Reading nanobody substitutions against an acyl-CoA thioester hydrolase

The target is an acyl-CoA thioester hydrolase from Sphingomonadales: MHHHEVSIAPGDIDHMGHVNNAVYLNWVQDAVVAYWEKVAPAEAVAGHLWVALKHEITYRRPAFLDDTVVATVIAEQVEGARAMFTTLIQRGEDVLVEVKSSWCALDTDTRRPVRVAKDLVRRFLG

The starting binder is a nanobody, numbered sequentially rather than by an antibody scheme: EVQLLESGGGEVQPGGSLRLSCAASGFTISDYTMSWYRQAPGKQREWVSVITRNGATAYAESVKGRFTISRDNAKNTLYLQMSSLRAEDTAVYYCAKVTGYFSLGSGLPEIYWGQGTLVTVKP

Predicted starting complex, target first:
Amino acid sequence: MHHHEVSIAPGDIDHMGHVNNAVYLNWVQDAVVAYWEKVAPAEAVAGHLWVALKHEITYRRPAFLDDTVVATVIAEQVEGARAMFTTLIQRGEDVLVEVKSSWCALDTDTRRPVRVAKDLVRRFLG
Amino acid sequence: EVQLLESGGGEVQPGGSLRLSCAASGFTISDYTMSWYRQAPGKQREWVSVITRNGATAYAESVKGRFTISRDNAKNTLYLQMSSLRAEDTAVYYCAKVTGYFSLGSGLPEIYWGQGTLVTVKP
Repeated sequence: MHHHEVSIAPGDIDHMGHVNNAVYLNWVQDAVVAYWEKVAPAEAVAGHLWVALKHEITYRRPAFLDDTVVATVIAEQVEGARAMFTTLIQRGEDVLVEVKSSWCALDTDTRRPVRVAKDLVRRFLG
Repeated sequence: EVQLLESGGGEVQPGGSLRLSCAASGFTISDYTMSWYRQAPGKQREWVSVITRNGATAYAESVKGRFTISRDNAKNTLYLQMSSLRAEDTAVYYCAKVTGYFSLGSGLPEIYWGQGTLVTVKP
């Protein structure tokens, strides 16, 4: 798993005084890719481009400008060119938002789907 | 605002060396994957080298053993040390901040580019 610290900017806050619902997607996408880059060798990072296919977002509690928020990324499944992650947006022990995401790995040069090699899958799953 | 400013390009003899610099502002370079790309006249832009958030590096086959990517986090600056330069290395070199993803419909760029610096290796 990967813990990704989030920086909340004033521009992230809507007129109701809390983080805009759409902003959480940016945080999730950044956190998932940060996790990939943490576990993958540099050649693989250079050779892969990730496409987000689906996000299922559950909003439980709002986040506010002064909060300390961490995105916790969990790799659920990596098979073929597809990867599934759960990302928990947390304030301490409180889960504020839960996101389930599906992604496809593309070859950076051809932009066609590419299988994630078994040794890379083991780096995610463990 | 993200800004990337390359420098250090110029003319050099075959076998010579140059060091390119990329001063970054608006973000911390160690928080992102950073890359060098190059574009020769009349050709597509091609990847040259990458340094990941954790400092791991990789190189295009054509430059392995001759080019070294590095960064100075205190100066927020990315470098490309080039040696054993060849005529085929003549290109505009671009510093890049790389996100590594895109989502359909977002409209956000996957790569943020600098303005480029010209390297000419004399025939």

Every structure and binding outcome here is a computed prediction, and none has been measured.

Is predicted binding gained or reduced with Arg53→Asn in the binder's CDR2? Reduced. Arg53 lies against a target helix, resting on Ala34 and forming a salt bridge with Glu37. Asparagine is shorter and uncharged, so it probably cannot replace that pairing, although the variant cannot be placed reliably enough to check. The starting design remains the incumbent, the best design so far.

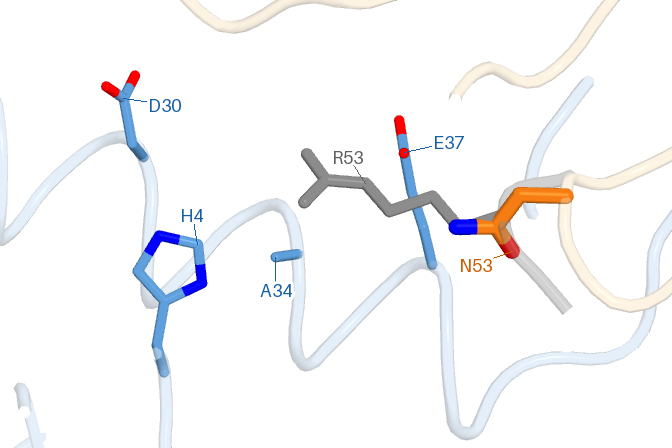
Arg53→Asn, with the old side chain in gray, the new one in orange, and target residues including Asp30, Ala34 and Glu37 in blue. Throughout, dashed lines are the polar contacts of just the one model drawn; the text counts only contacts that most of the models share.

What's the verdict on Tyr101→Ile in CDR3? Unfavourable, with weaker predicted binding. The tyrosine nestles among the target's Gln29, Val33, Trp50 and Trp103 and hydrogen-bonds to Asp30. No dependable pose emerges with isoleucine. It is hydrophobic, but its short, branched shape presumably cannot cover the surface that a flat ring does.

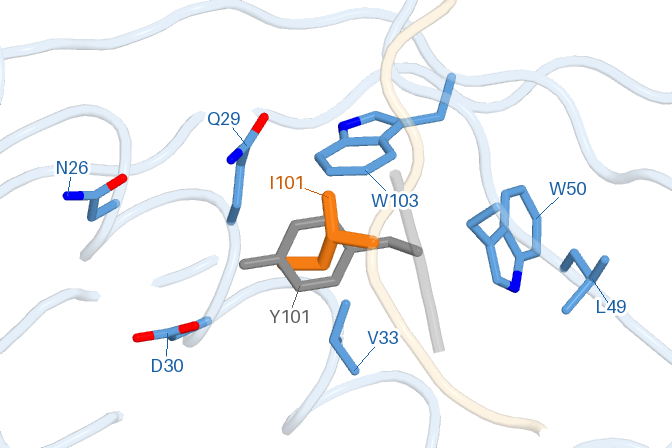
Tyr101→Ile among target residues including Gln29, Asp30, Val33, Trp50 and Trp103.

Would Arg53→Lys/Thr99→Phe hurt how this binder sticks to the target? Yes, it's predicted to hurt. Lysine keeps the charge that pairs with the target's Glu37 but lacks arginine's broad hydrogen-bonding tip. In CDR3, Thr99 only grazes the target's Val33 and Glu37, and phenylalanine needs much more room. The variant's placement is uncertain, and either substitution could be responsible.

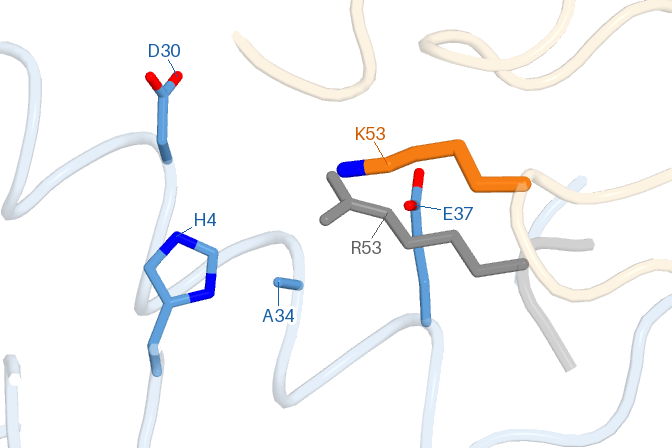
Arg53→Lys beside the target's Asp30, Ala34 and Glu37.

Is Ala58→Ser/Tyr101→Asp bad news for binding? Yes, the predicted loss is large. Ala58 in CDR2 sits against the target's Ala42 and Glu43, and serine makes it more polar. Aspartate at 101 removes the ring and would bring a negative charge near the target's Asp30. That seems the likelier cause, but this round neither separates the substitutions nor yields a trustworthy pose.

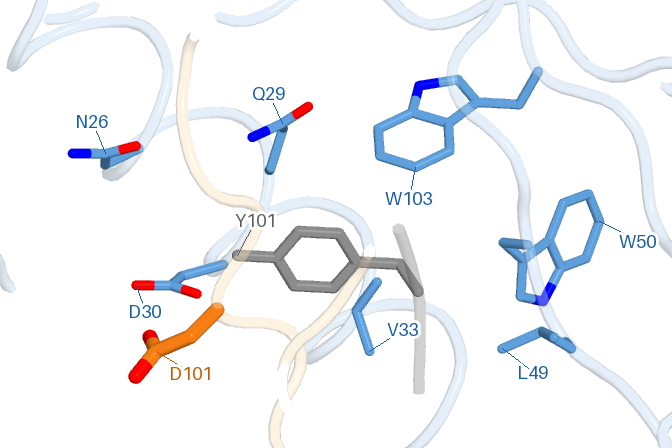
Tyr101→Asp, laid onto the earlier design's pose, near the target's Gln29, Asp30, Val33, Trp50 and Trp103.

Would the Ala56→Trp variant bind better or worse than the incumbent? Far worse, by prediction. This CDR2 alanine only brushes the target's Ala42, but light contact need not mean spare room. Tryptophan may crowd the target or distort the loop, though without a reliable pose both remain guesses.

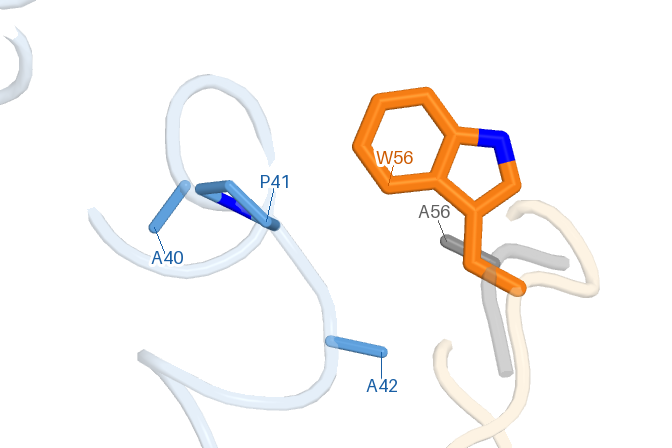
Ala56→Trp next to the target's Ala40, Pro41 and Ala42.

Can Thr33→Tyr be regarded as beneficial for engaging the target? No, it is computed to be detrimental. Thr33 in CDR1 hydrogen-bonds to the target's Glu37. Tyrosine also has a hydroxyl, but carries it much farther out on a rigid ring, which plausibly does not fit here. Its own contacts are unresolved.

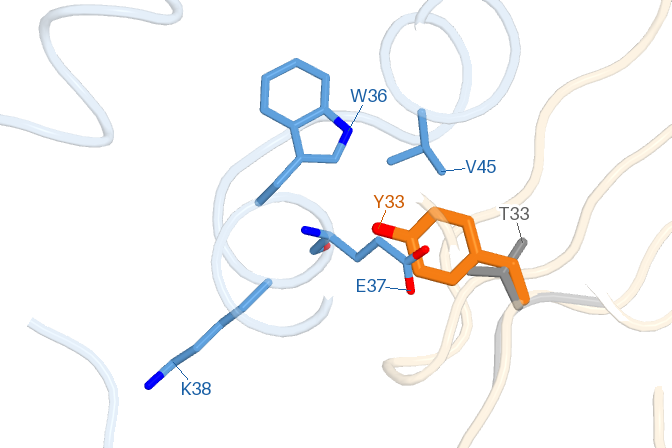
Thr33→Tyr, laid onto the earlier design's pose, with the target's Trp36, Glu37, Lys38 and Val45.

Is binding expected to be gained or reduced with Ala56→Val/Phe102→Met? Reduced. Phe102 in CDR3 lays its ring on the target's Leu49, Val51 and Leu106, while its backbone pairs with that of Trp50 and Ala52. Flexible methionine may cover this patch less well, or valine may be too bulky beside the target's Ala42. There is no credible pose to decide between them, and the starting design stays the incumbent.

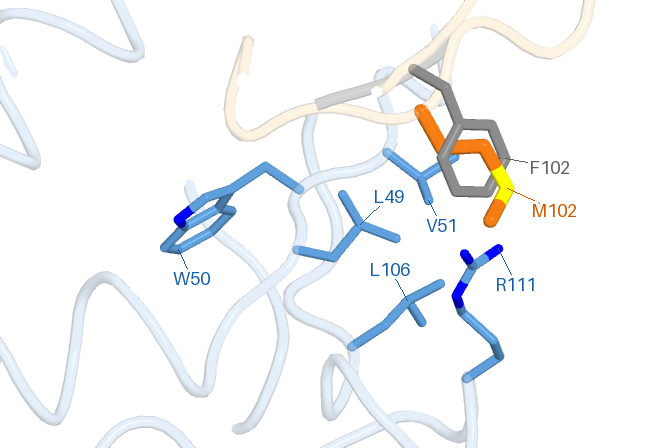
Phe102→Met with the target's Leu49, Trp50, Val51 and Leu106.

What's the verdict on Thr52→Ile/Ala56→Gly, both in CDR2? Favourable: predicted binding improves. Ile52 meets the same target residues as threonine did, Ala42 and Val45, and Gly56 still only skims Ala42, so the contacts alone do not explain the gain. Isoleucine may better suit those nonpolar partners, and glycine may relax the loop. Both are carried forward in the new incumbent.

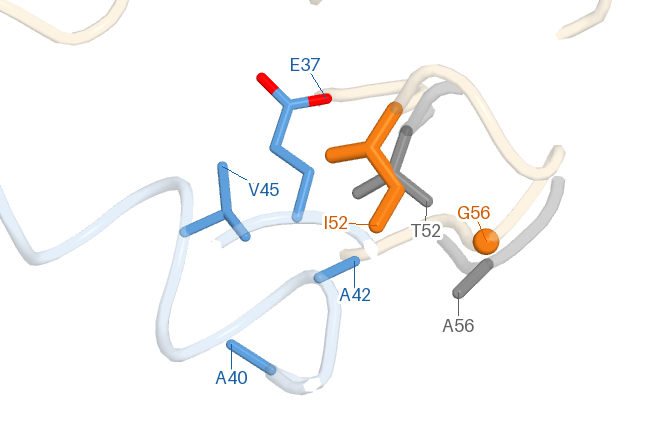
Thr52→Ile/Ala56→Gly beside the target's Glu37, Ala40, Ala42 and Val45.

Would Thr33→Asn/Glu110→Gln hurt the binder's hold? No, it is predicted to have no real effect. Asn33 gives up the hydrogen bond to the target's Glu37 and only grazes it and Val45. In CDR3, Gln110 loses glutamate's packing on the target's Leu49 and its salt bridge to Arg111. Elsewhere, binder Arg53 leaves target Ala34, while the backbone of binder Pro109 gains a hydrogen bond to target Arg111. The lost contacts seem dispensable or compensated, and the incumbent stays.

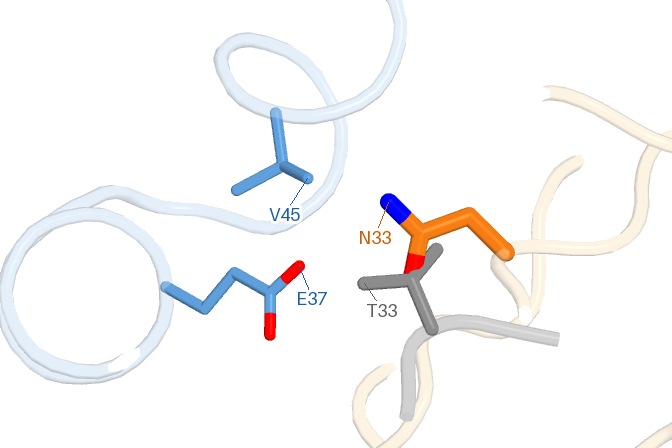
Thr33→Asn with the target's Glu37 and Val45.

Might Thr33→Lys/Phe102→Leu be bad news for binding? Yes, the prediction is weaker binding. Lys33 trades the hydrogen bond to the target's Glu37 for one to the backbone of Val45, and leans on both residues. In the incumbent, Phe102 now holds on through backbone bonds to the target's Trp50 and Ala52. Leu102 adds packing on the target's Leu49 and Val51 but drops the Ala52 bond. That shortened pairing may outweigh the new contacts, though lysine could share the blame.

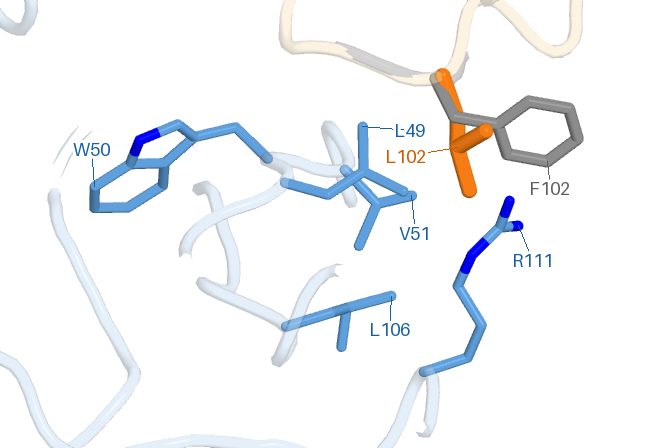
Phe102→Leu near the target's Leu49, Trp50 and Val51.

Would the Gly56→Ser variant bind better or worse than the incumbent? Neither; it is modelled as about the same. Like glycine, serine makes only glancing contact with the target's Ala42. This suggests that a small residue suffices and glycine's special flexibility is not essential. The incumbent keeps Gly56.

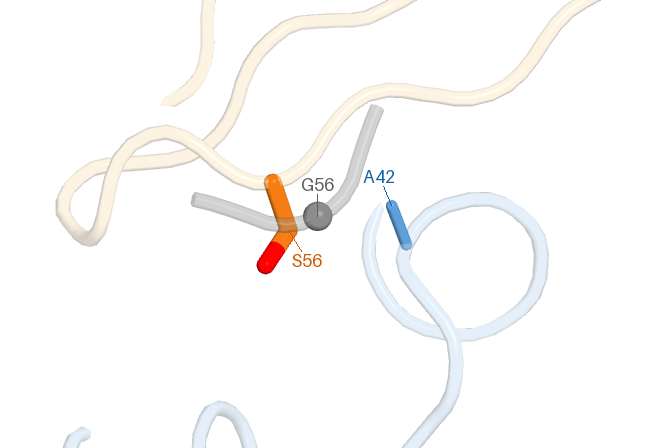
Gly56→Ser beside the target's Ala42.

Can Arg53→Leu be counted as beneficial? No, it is predicted to be detrimental. The incumbent's arginine rests on the target's Ala34 and Glu37 and forms a salt bridge with the latter, whereas leucine scarcely reaches Glu37. As with asparagine, a shorter, neutral side chain appears poorly matched to this acidic helix face.

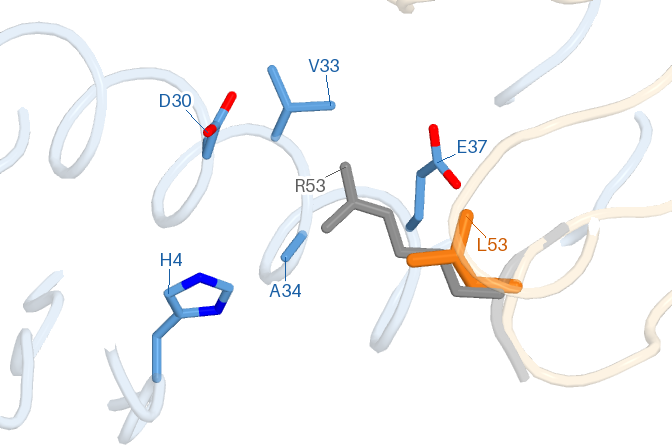
Arg53→Leu with the target's Asp30, Val33, Ala34 and Glu37.

Is computed binding gained or reduced with Arg53→Lys/Phe102→Trp? Reduced. Despite its charge, Lys53 loses arginine's packing and salt bridge, keeping only faint contact with the target's Glu37. Trp102 behaves like leucine, covering the target's Leu49 and Val51 and keeping the backbone bond to Trp50 but not to Ala52. Either loss could account for the result.

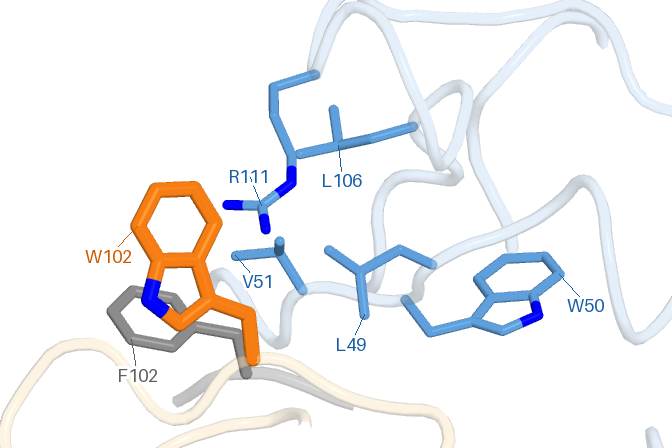
Phe102→Trp near the target's Leu49, Trp50, Val51 and Leu106.

What's the verdict on Gly100→Gln/Phe102→Ala in CDR3? Favourable, with stronger predicted binding. Both positions keep their backbone bonds, Gln100 to the target's Trp50 and Ala102 to its Trp50 and Ala52. The differences lie elsewhere. Binder Leu104 gains a backbone bond to target Ala52 and packing on Leu53, and binder Arg53 gains a salt bridge to target Asp30 while leaving Ala34. The binder also loses the bond from its Thr33 to target Glu37 and the bridge from its Glu110 to target Arg111.

A small residue at 102 may let the loop settle farther along the target strand, but glutamine's share cannot be separated out. The pair joins the incumbent.

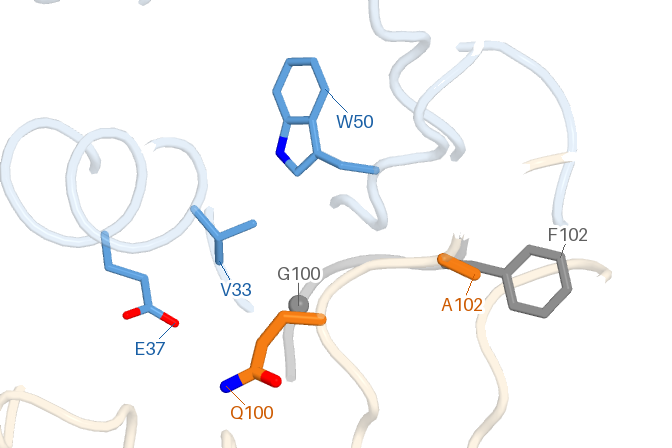
Gly100→Gln/Phe102→Ala with the target's Val33, Glu37 and Trp50.

Would Tyr101→Phe hurt how the binder sticks? Yes, it's expected to hurt. Without its hydroxyl, the ring still meets the target's Val33, Trp50 and Trp103, but exchanges Gln29 for Trp36. Binder Gln100 gains packing on target Val45 and hydrogen bonds to the backbones of Val45 and His48. However, binder Arg53 loses its bridge to target Asp30, and binder Ser103 its hydrogen bond to target Gln29. Tyrosine shows no hydrogen bond of its own to the target in the incumbent, so it may help by positioning the loop.

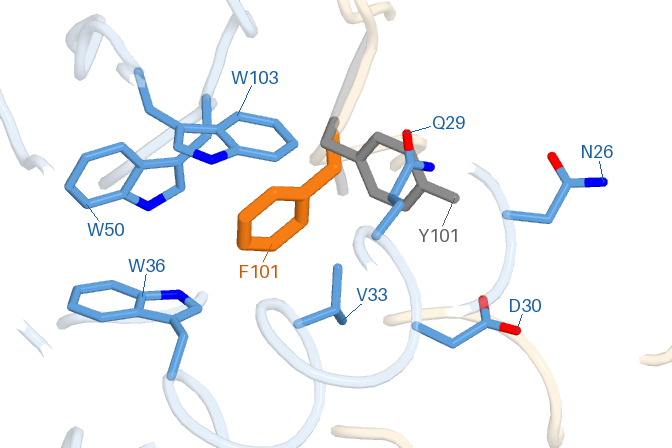
Tyr101→Phe among the target's Gln29, Val33, Trp36, Trp50 and Trp103.

Is Thr99→Pro bad news for binding? No, the prediction is good news. Thr99 hardly touches the target's Leu49 in the incumbent, whereas proline packs against it. Binder Thr33 now rests on target Ala46, and binder Leu108 on target Val51 and Leu106, although binder Pro109 leaves Val51. Proline's nonpolar ring suits a leucine partner and may also steady CDR3 in its bound shape. The substitution is kept.

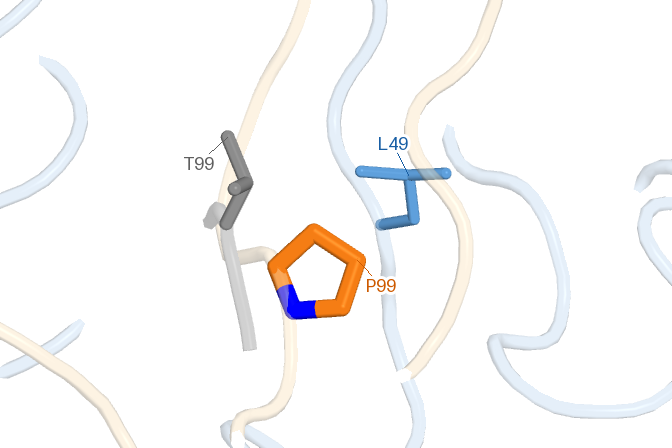
Thr99→Pro beside the target's Leu49.

The best design overall carries Thr52→Ile/Ala56→Gly/Thr99→Pro/Gly100→Gln/Phe102→Ala. It is predicted to bind far better than the start, with moderate confidence in the modelled interface.

Its sequence is: EVQLLESGGGEVQPGGSLRLSCAASGFTISDYTMSWYRQAPGKQREWVSVIIRNGGTAYAESVKGRFTISRDNAKNTLYLQMSSLRAEDTAVYYCAKVPQYASLGSGLPEIYWGQGTLVTVKP

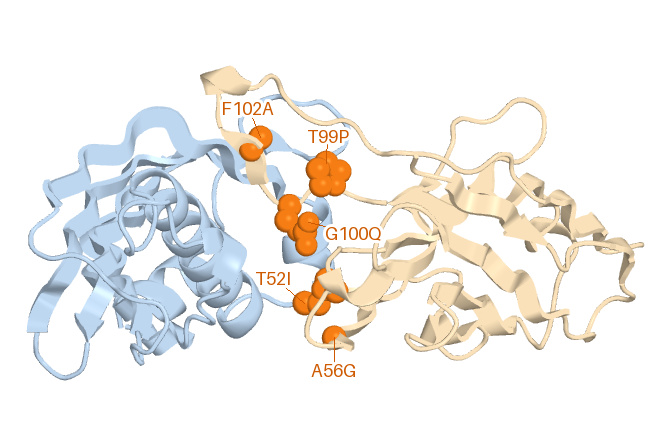
The whole final complex, with the target in pale blue, the binder in pale orange and the side chains that differ from the start as orange spheres.

Against this target, the predictions favour a CDR3 whose backbone, at binder positions 100, 102 and 104, pairs with the target strand at Trp50 and Ala52. Alanine at 102 does well in company with glutamine at 100. Nonpolar binder residues, namely Pro99, Leu104, Leu108 and Pro109, cover the neighbouring target surface of Leu49, Val51, Leu53 and Leu106. Along the helices, the predictions favour tyrosine at binder position 101, against target Gln29 and Val33, and arginine at 53, facing target Asp30 and Glu37. Near target Ala42 and Val45, they favour isoleucine at binder position 52 together with a small residue at 56.

They disfavour tryptophan at binder position 56, tyrosine at 33, and every replacement tried for Arg53 or Tyr101, even the removal of tyrosine's hydroxyl. Lysine at 33 or 53 and methionine, leucine or tryptophan at 102 also look best avoided, with less certainty because each appears only alongside another substitution.